Biochemist: A loop tryptophan marks this site on our target, the mitochondrial palmitoyl-protein thioesterase ABHD10.

The target sequence is MKVTFAHGLWSSTDSSKAEWMRAQGWDVLTLDMRKYGWDQAAQTRVVLEAIDEHGPFDVLIGSSFGGLATANAAAQRPDANLRLVLLAPAFGYDDLVAKTLGDAGMKAWEENGEHAFHPPGWEEPVVMPWSFVEVARTHSWPDVHHPTIILHGSADDVVPLANSDQMASNYPHVSLHIVNDGHRLHESLGELISITRRVMGA

The starting minibinder is MSERERNIARQQEIFRKGEAVLAVLERRYAYEAGRGSDPERVEEARRAAQNQDIYVRTHKIQLIFYKIDDN

A model of the two together, with the target as the first chain:
């Protein structure tokens, strides 16, 4: 089985999820999601290049922020024969950012043109331009035209399960597979064997 | 304890300490405003509390982004 894997925001191509998939004998193209930058337009561009230049793939797989980028890229190829498996996809991250930082923080970000983050263990800050937020407003809820299965943990305290439920309710091609797990889904990777077979048969 | 768990705990401690400072600055602003201090002093206290609130919320969203990390 030939798949793409789009990792999460702070993650890298050295993903334990990609290692697990390769252990199943799958042909995994791990995407460097930071190649063009941090925002969802840059992330989406990486997935589009894989679809256009390295396809066909049996399944496009993405985790969290990479899951959202996978959905955004597929939305731009409605006529392509694609199948998606999304792991705790970051639907609605525009609202998550805005509510967490609050009105004053969002206004300061806009007025300053940028906002600095200091991820643990990184030597340099990550400076996010205001365009990160502007892009979020148009990339948080992509249309879904392709057979898609969302795998989401019922104990996810990062990305609300309700956002995945909303996608499954709004799009007939989307089904939601809920497991008793957190955001990382590390206890639930075995579910991918049946989920990928199901989405391929759709 | 994993490196990931240590990093989360470090961020949580920064957040908690930041909240304690915010509480102090919010009380100072309420005090200056409530006693009718001159407008410049009241505005200075307001800005200090607001800047600290943004700092605290930055650490909160940074922790959320770190938890979004799937590795």
């Amino acid at each position: 089985m030939k798949v793409t894997f789009a990792h999460g925001l702070w993650s890298s191509t050295d993903s334990s999820k990609a290692e697990w998939m390769r252990a199943q004998g799958w042909d995994v193209l791990t995407l460097d999601m930071r190649k063009y930058g941090w925002d969802q337009a840059a992330q989406t561009r990486v997935v589009l290049e894989a679809i256009d230049e390295h396809g066909p793939f049996d399944v496009l797989i993405g985790s969290s922020f990479g899951g959202l980028a996978t959905a955004n890229a597929a939305a731009q190829r409605p006529d392509a024969n694609l199948r998606l498996v999304l792991l705790a996809p970051a639907f609605g991250y525009d609202d998550l950012v805005a509510k967490t930082l609050g009105d004053a923080g969002m206004k300061a970000w806009e007025e300053n043109g940028e906002h600095a983050f200091h991820p643990p263990g990184w030597e340099e800050p990550v400076v996010m331009p205001w365009s990160f937020v502007e892009v979020a407003r148009t990339h948080s809820w992509p249309d879904v035209h392709h057979p898609t299965i969302i795998l989401h943990g019922s104990a996810d305290d990062v990305v609300p399960l309700a956002n995945s439920d909303q996608m499954a309710s709004n799009y007939p091609h989307v089904s939601l597979h809920i497991v008793n797990d957190g955001h990382r889904l590390h206890e639930s990777l075995g579910e991918l064997i049946s989920i990928t077979r199901r989405v391929m048969g759709a | 304890m994993s490196e990931r768990e240590r990093n989360i705990a470090r961020q949580q401690e920064i957040f908690r300490k930041g909240e304690a400072v915010l509480a102090v600055l919010e009380r100072r602003y309420a005090y200056e405003a409530g006693r009718g201090s001159d407008p410049e002093r009241v505005e200075e206290a307001r800005r200090a509390a607001q800047n600290q609130d943004i700092y605290v919320r930055t650490h909160k969203i940074q922790l959320i982004f770190y938890k979004i990390d799937d590795n």

Structural biologist: Every structure and binding effect we discuss is predicted, not measured. Each step changes binder residues in the baseline, the best design so far; the partners they touch belong to the target.

Biochemist: What about serine in place of Ile61 and asparagine in place of Asp69?

Structural biologist: Ile61, on the binder's second helix, rests against Val97, Thr100 and Phe117; Asp69, in its tail, meets Trp10. The pair is predicted to weaken binding. No reliable pose emerges, though lost hydrophobic packing may contribute.

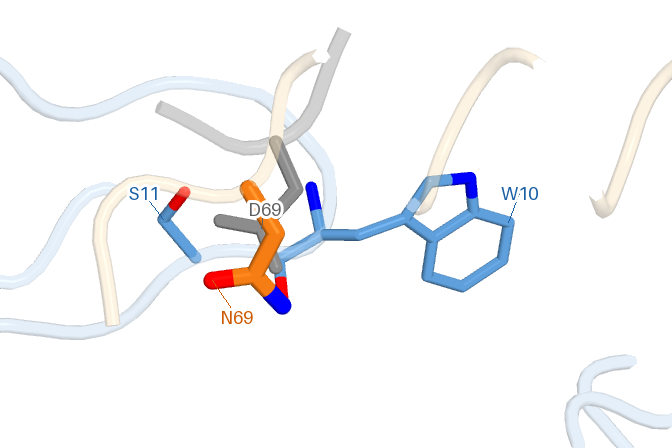
Asparagine (orange) in place of Asp69 (gray), with target Trp10 and Ser11 (blue). The close-ups each come from a single predicted structure, whose polar contacts are dashed; only those that persist from model to model count as bonds in the text.

Biochemist: Leucine in place of Lys67, with threonine in place of Asn71?

Structural biologist: Lys67 forms a salt bridge with Asp157; Asn71 hydrogen-bonds to Ser16 and Arg184. Predicted binding holds level, so the baseline stays. The bridge disappears, but threonine still bonds to Ser16, and new contacts from binder residues 68 and 69 may compensate.

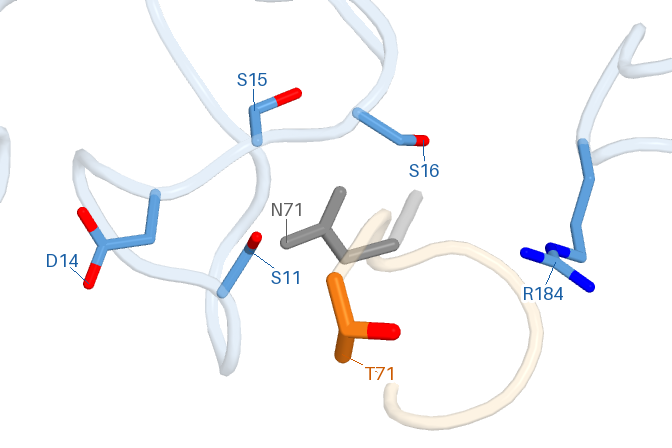
Threonine in place of Asn71, with target Ser15, Ser16 and Arg184.

Biochemist: Serine in place of Thr58, and tyrosine in place of Asp69?

Structural biologist: Thr58, on the second helix, hydrogen-bonds to His115, while Asp69 touches Trp10. The modelled interface deteriorates. Without a dependable pose, the cause is unclear.

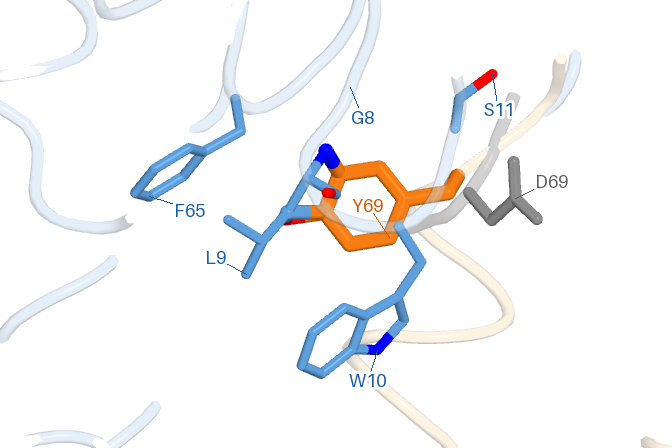
Tyrosine in place of Asp69, with target Leu9, Trp10 and Ser11.

Biochemist: Isoleucine in place of Arg57, plus glutamate in place of Asp70?

Structural biologist: Arg57 reaches from the second helix to Thr100's backbone; Asp70's hydrogen bonds include Gly8, Ser11 and Ser63. This is predicted to weaken binding greatly. The pose is uncertain, but isoleucine's side chain cannot hydrogen-bond, and glutamate may overreach.

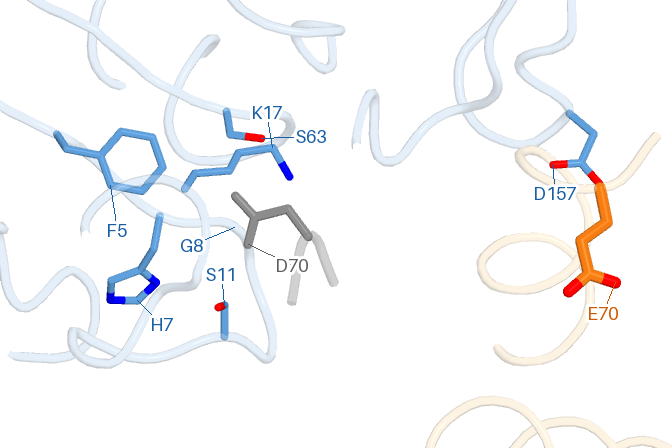
Glutamate in place of Asp70, overlaid on the baseline pose, with target Gly8, Lys17 and Ser63.

Biochemist: Serine in place of Thr58, now with methionine in place of Ile68?

Structural biologist: Thr58 bonds to His115, and Ile68, ending the helix, lies against Leu9 and Val158. The modelled interface improves greatly, making this the baseline. Serine only grazes His115, while methionine keeps both hydrophobic partners. Its flexibility may fit them better, though neither change is isolated.

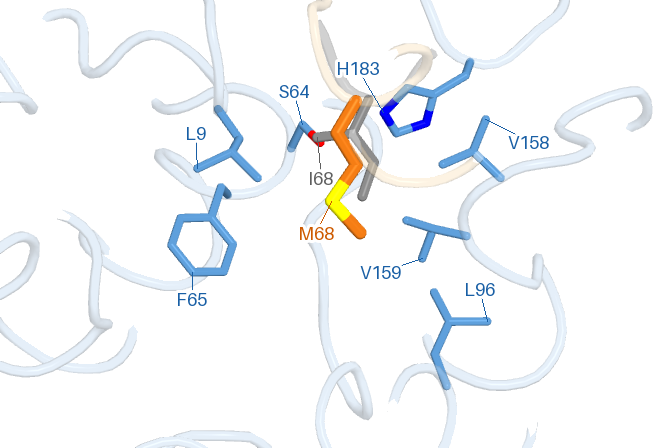
Methionine in place of Ile68, with target Leu9 and Val158.

Biochemist: Tyrosine in place of both Arg57 and Asp70?

Structural biologist: Arg57 now bonds to the backbone of Lys99 and Thr100, and Asp70 pairs with Lys17's charge. The modelled interface deteriorates sharply. No pose is trustworthy; bulky rings may suit these polar sites poorly.

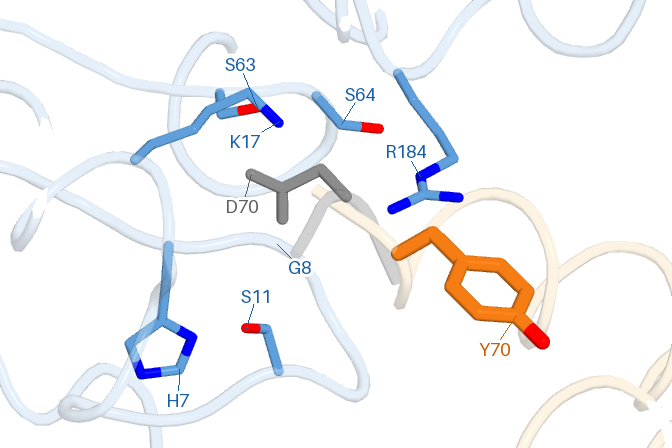
Tyrosine in place of Asp70, with target Lys17 and Ser63.

Biochemist: Threonine in place of Arg57, and tryptophan in place of Met68?

Structural biologist: Arg57 holds that same backbone, while Met68 touches Leu9 and Val158. This step is predicted to weaken binding severely, leaving the pose unresolved. Threonine may be too short, or tryptophan too large.

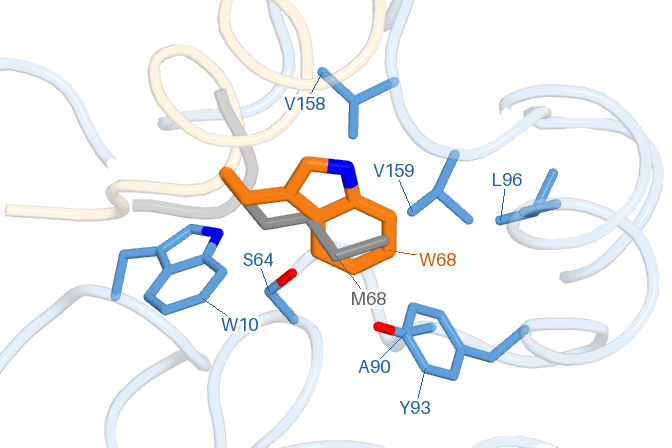
Tryptophan in place of Met68, with target Leu96, Val158 and Val159.

Biochemist: How about glutamine in place of Ile54 and leucine in place of Phe65?

Structural biologist: On the second helix, Ile54 covers Ala104 and Gly105, and Phe65 nestles among Leu9, Trp10, Val97, Phe117 and Phe132. The modelled interface deteriorates greatly. Glutamine bonds to Gly105's backbone, but leucine misses Val97 and Phe132, suggesting an underfilled pocket.

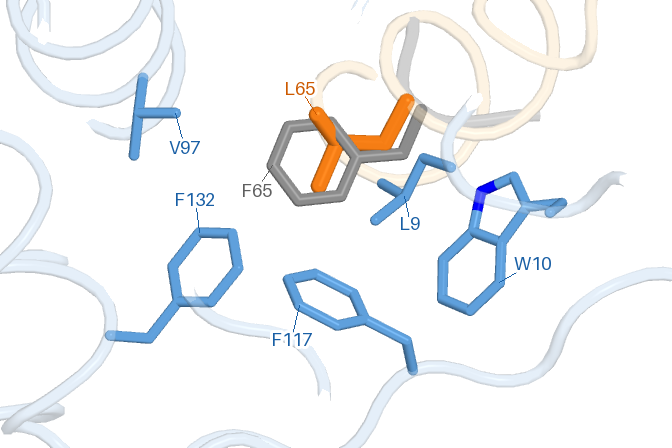
Leucine in place of binder Phe65, with target Trp10, Val97, Phe117 and Phe132.

Biochemist: Lysine in place of Gln11, with tyrosine in place of Arg57?

Structural biologist: Gln11, on the first helix, touches Pro120; Arg57 bonds to Lys99 and Thr100. The pair is predicted to weaken binding greatly. No convincing pose results, but losing arginine's bonds is again a plausible cause.

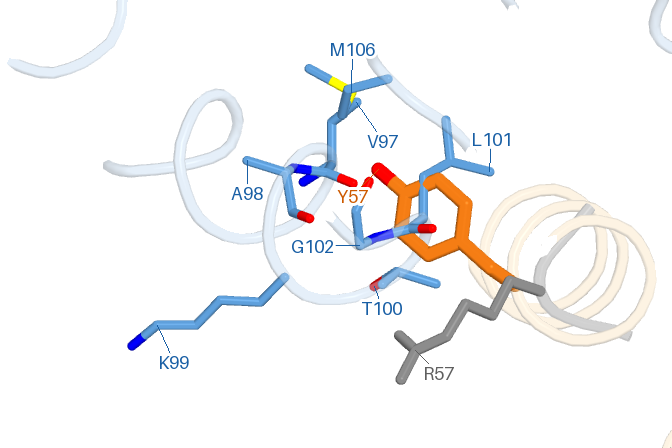
Tyrosine in place of Arg57, overlaid on the baseline pose, with target Lys99 and Thr100.

Biochemist: Tyrosine in place of Lys67, and leucine in place of Asp70?

Structural biologist: The originals form salt bridges with Asp157 and Lys17, respectively. Here the modelled interface deteriorates steeply. Tyrosine leans on Val158 and leucine on Arg184, probably a poor exchange for those bridges and aspartate's hydrogen bonds.

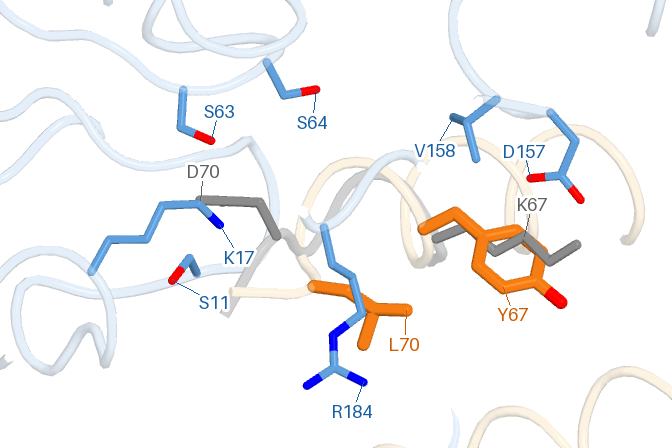
Tyrosine in place of Lys67 and leucine in place of Asp70, with target Lys17, Asp157 and Arg184.

Biochemist: Leucine in place of Ile61, plus alanine in place of Gln62?

Structural biologist: Ile61 contacts Val97, Thr100, Leu101 and Phe117; neighbouring Gln62 bonds to His118's backbone. The modelled interface improves, and both changes enter the baseline. Leucine keeps those partners except Leu101, and alanine makes little contact. The helix may settle better, since binder Ser58 gains a bond to His115 and binder Phe65 reaches Met128.

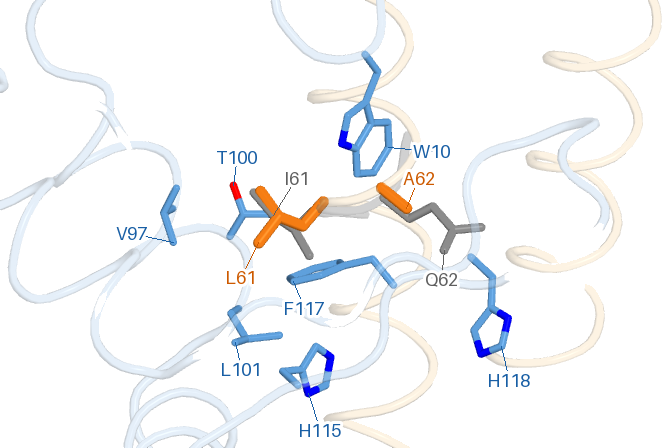
Leucine in place of Ile61 and alanine in place of Gln62, with target Val97, Phe117 and His118.

Biochemist: Glutamine in place of Asp70, and lysine in place of Asn71?

Structural biologist: Asp70 engages Gly8, Lys17, Ser63 and His186; Asn71 bonds to Asp14, Ser16 and Arg184. Predicted binding is essentially unchanged, and the baseline stands. Glutamine bonds to Lys17 and His183, and lysine's backbone to Ser16 and Lys17, so another polar network apparently serves.

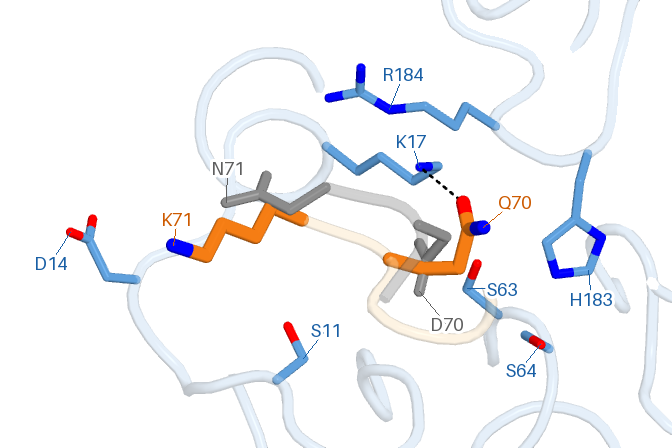
Glutamine in place of Asp70 and lysine in place of Asn71, with target Lys17 and His183.

Biochemist: Lysine in place of Ala62, with tyrosine in place of Asn71?

Structural biologist: Ala62 brushes Trp10, Phe117, His118 and Pro120; Asn71 has the bonds just described. This is predicted to weaken binding. Lysine meets His118, while tyrosine bonds to Ser12 and Asp14 but loses Ser16. Crowding at position 62 or the rearranged tail could be responsible.

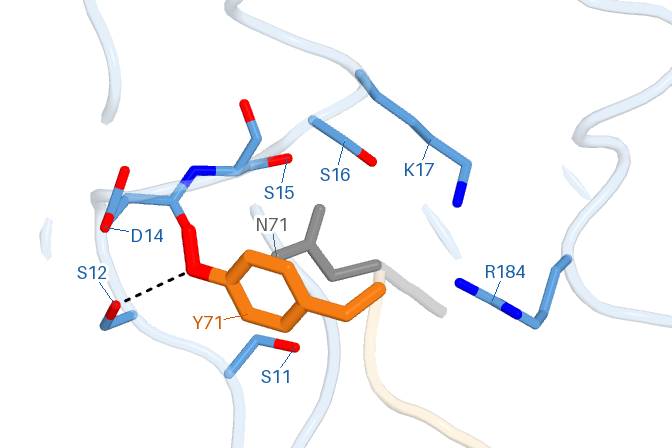
Tyrosine in place of Asn71, with target Ser12, Asp14 and Ser16.

Biochemist: Threonine in place of Ser58, and serine in place of Asp69?

Structural biologist: Ser58 bonds to His115, Asp69 to Leu9 and Ser11. The modelled interface fares about the same, so neither is kept. Threonine adds packing against Phe117, perhaps offset by hydrogen bonds lost in the tail.

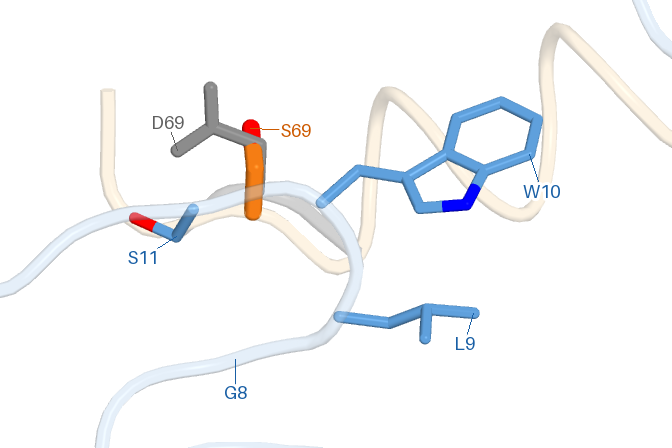
Serine in place of Asp69, with target Leu9 and Ser11.

Biochemist: And isoleucine in place of Phe15, with threonine in place of Ser58?

Structural biologist: Phe15, on the first helix, has no lasting target contact; Ser58 bonds to His115. The pair is predicted to strengthen binding and joins the baseline. Threonine keeps the bond and adds Phe117, plausibly through its methyl group. Isoleucine finds no steady partner either, so contacts cannot explain any contribution from it.

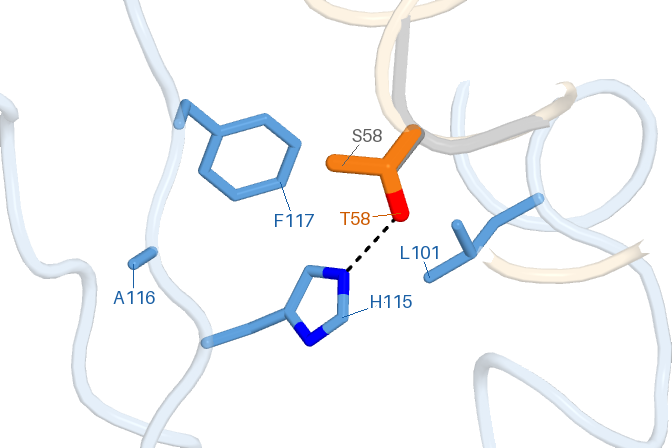
Threonine in place of Ser58, with target His115 and Phe117.

Biochemist: Glutamine in place of Lys60, plus glycine in place of Lys67?

Structural biologist: Lys60 skims Thr100, while Lys67 pairs with Asp157 and touches Val158. Predicted binding hardly moves, and the baseline remains. Both replacements make only faint contact, again suggesting that this salt bridge is dispensable.

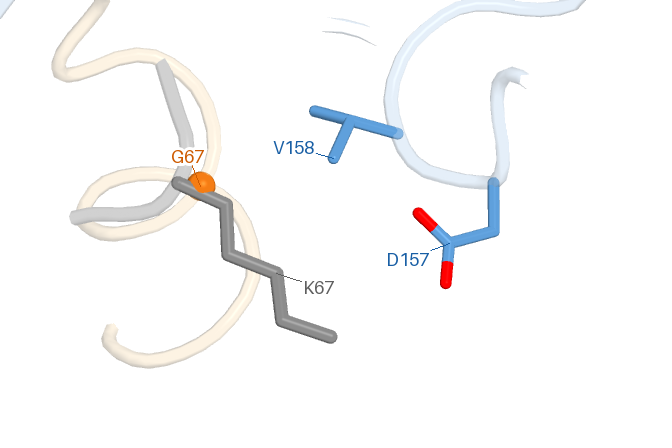
Glycine in place of Lys67, with target Asp157 and Val158.

Biochemist: Methionine in place of Arg57, and isoleucine in place of Met68?

Structural biologist: Arg57 bonds to Lys99 and Thr100, and Met68 rests on Leu9. The modelled interface deteriorates greatly. Isoleucine gains contacts, including Val158 and Val159, but methionine retains only Leu101, so the missing arginine bonds may matter more.

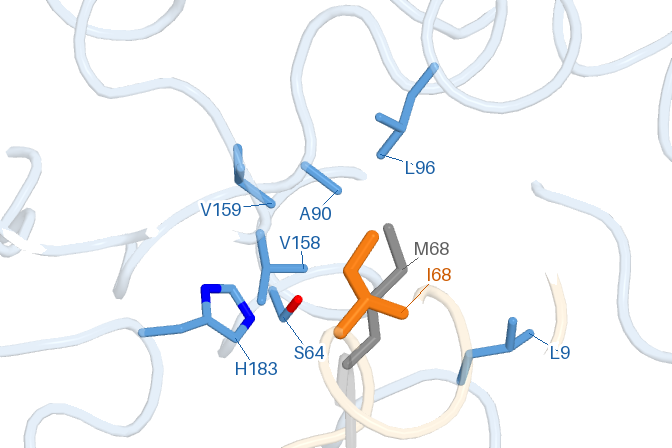
Isoleucine in place of Met68, with target Leu9, Val158 and Val159.

Biochemist: Which design comes out best overall?

Structural biologist: The one carrying Ile15, Leu61, Ala62 and Met68, with Thr58 restored: MSERERNIARQQEIIRKGEAVLAVLERRYAYEAGRGSDPERVEEARRAAQNQDIYVRTHKLALIFYKMDDN

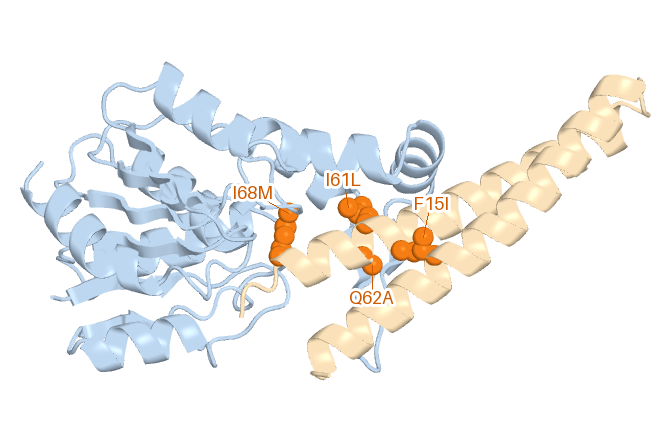
The final complex, with the target pale blue, the binder pale orange and side chains differing from the start as orange spheres.

Biochemist: So what does this target want from a binder?

Structural biologist: The predictions favor a helix with a hydrophobic face: leucine at 61, phenylalanine at 65 filling the pocket beside target Trp10, and methionine at 68 against target Leu9. Around these, they favor arginine at 57 to hydrogen-bond to the target's backbone, threonine at 58 for target His115, and small alanine at 62. In the tail, position 70 appears to need a compact polar side chain, aspartate or possibly glutamine, while the helix's lysines at 60 and 67 look replaceable.

Because the changes come in pairs, these preferences are inferences. Still, the predictions argue against replacing binder Arg57, shrinking binder Phe65, or putting serine at 61, tryptophan at 68, or leucine or tyrosine at 70.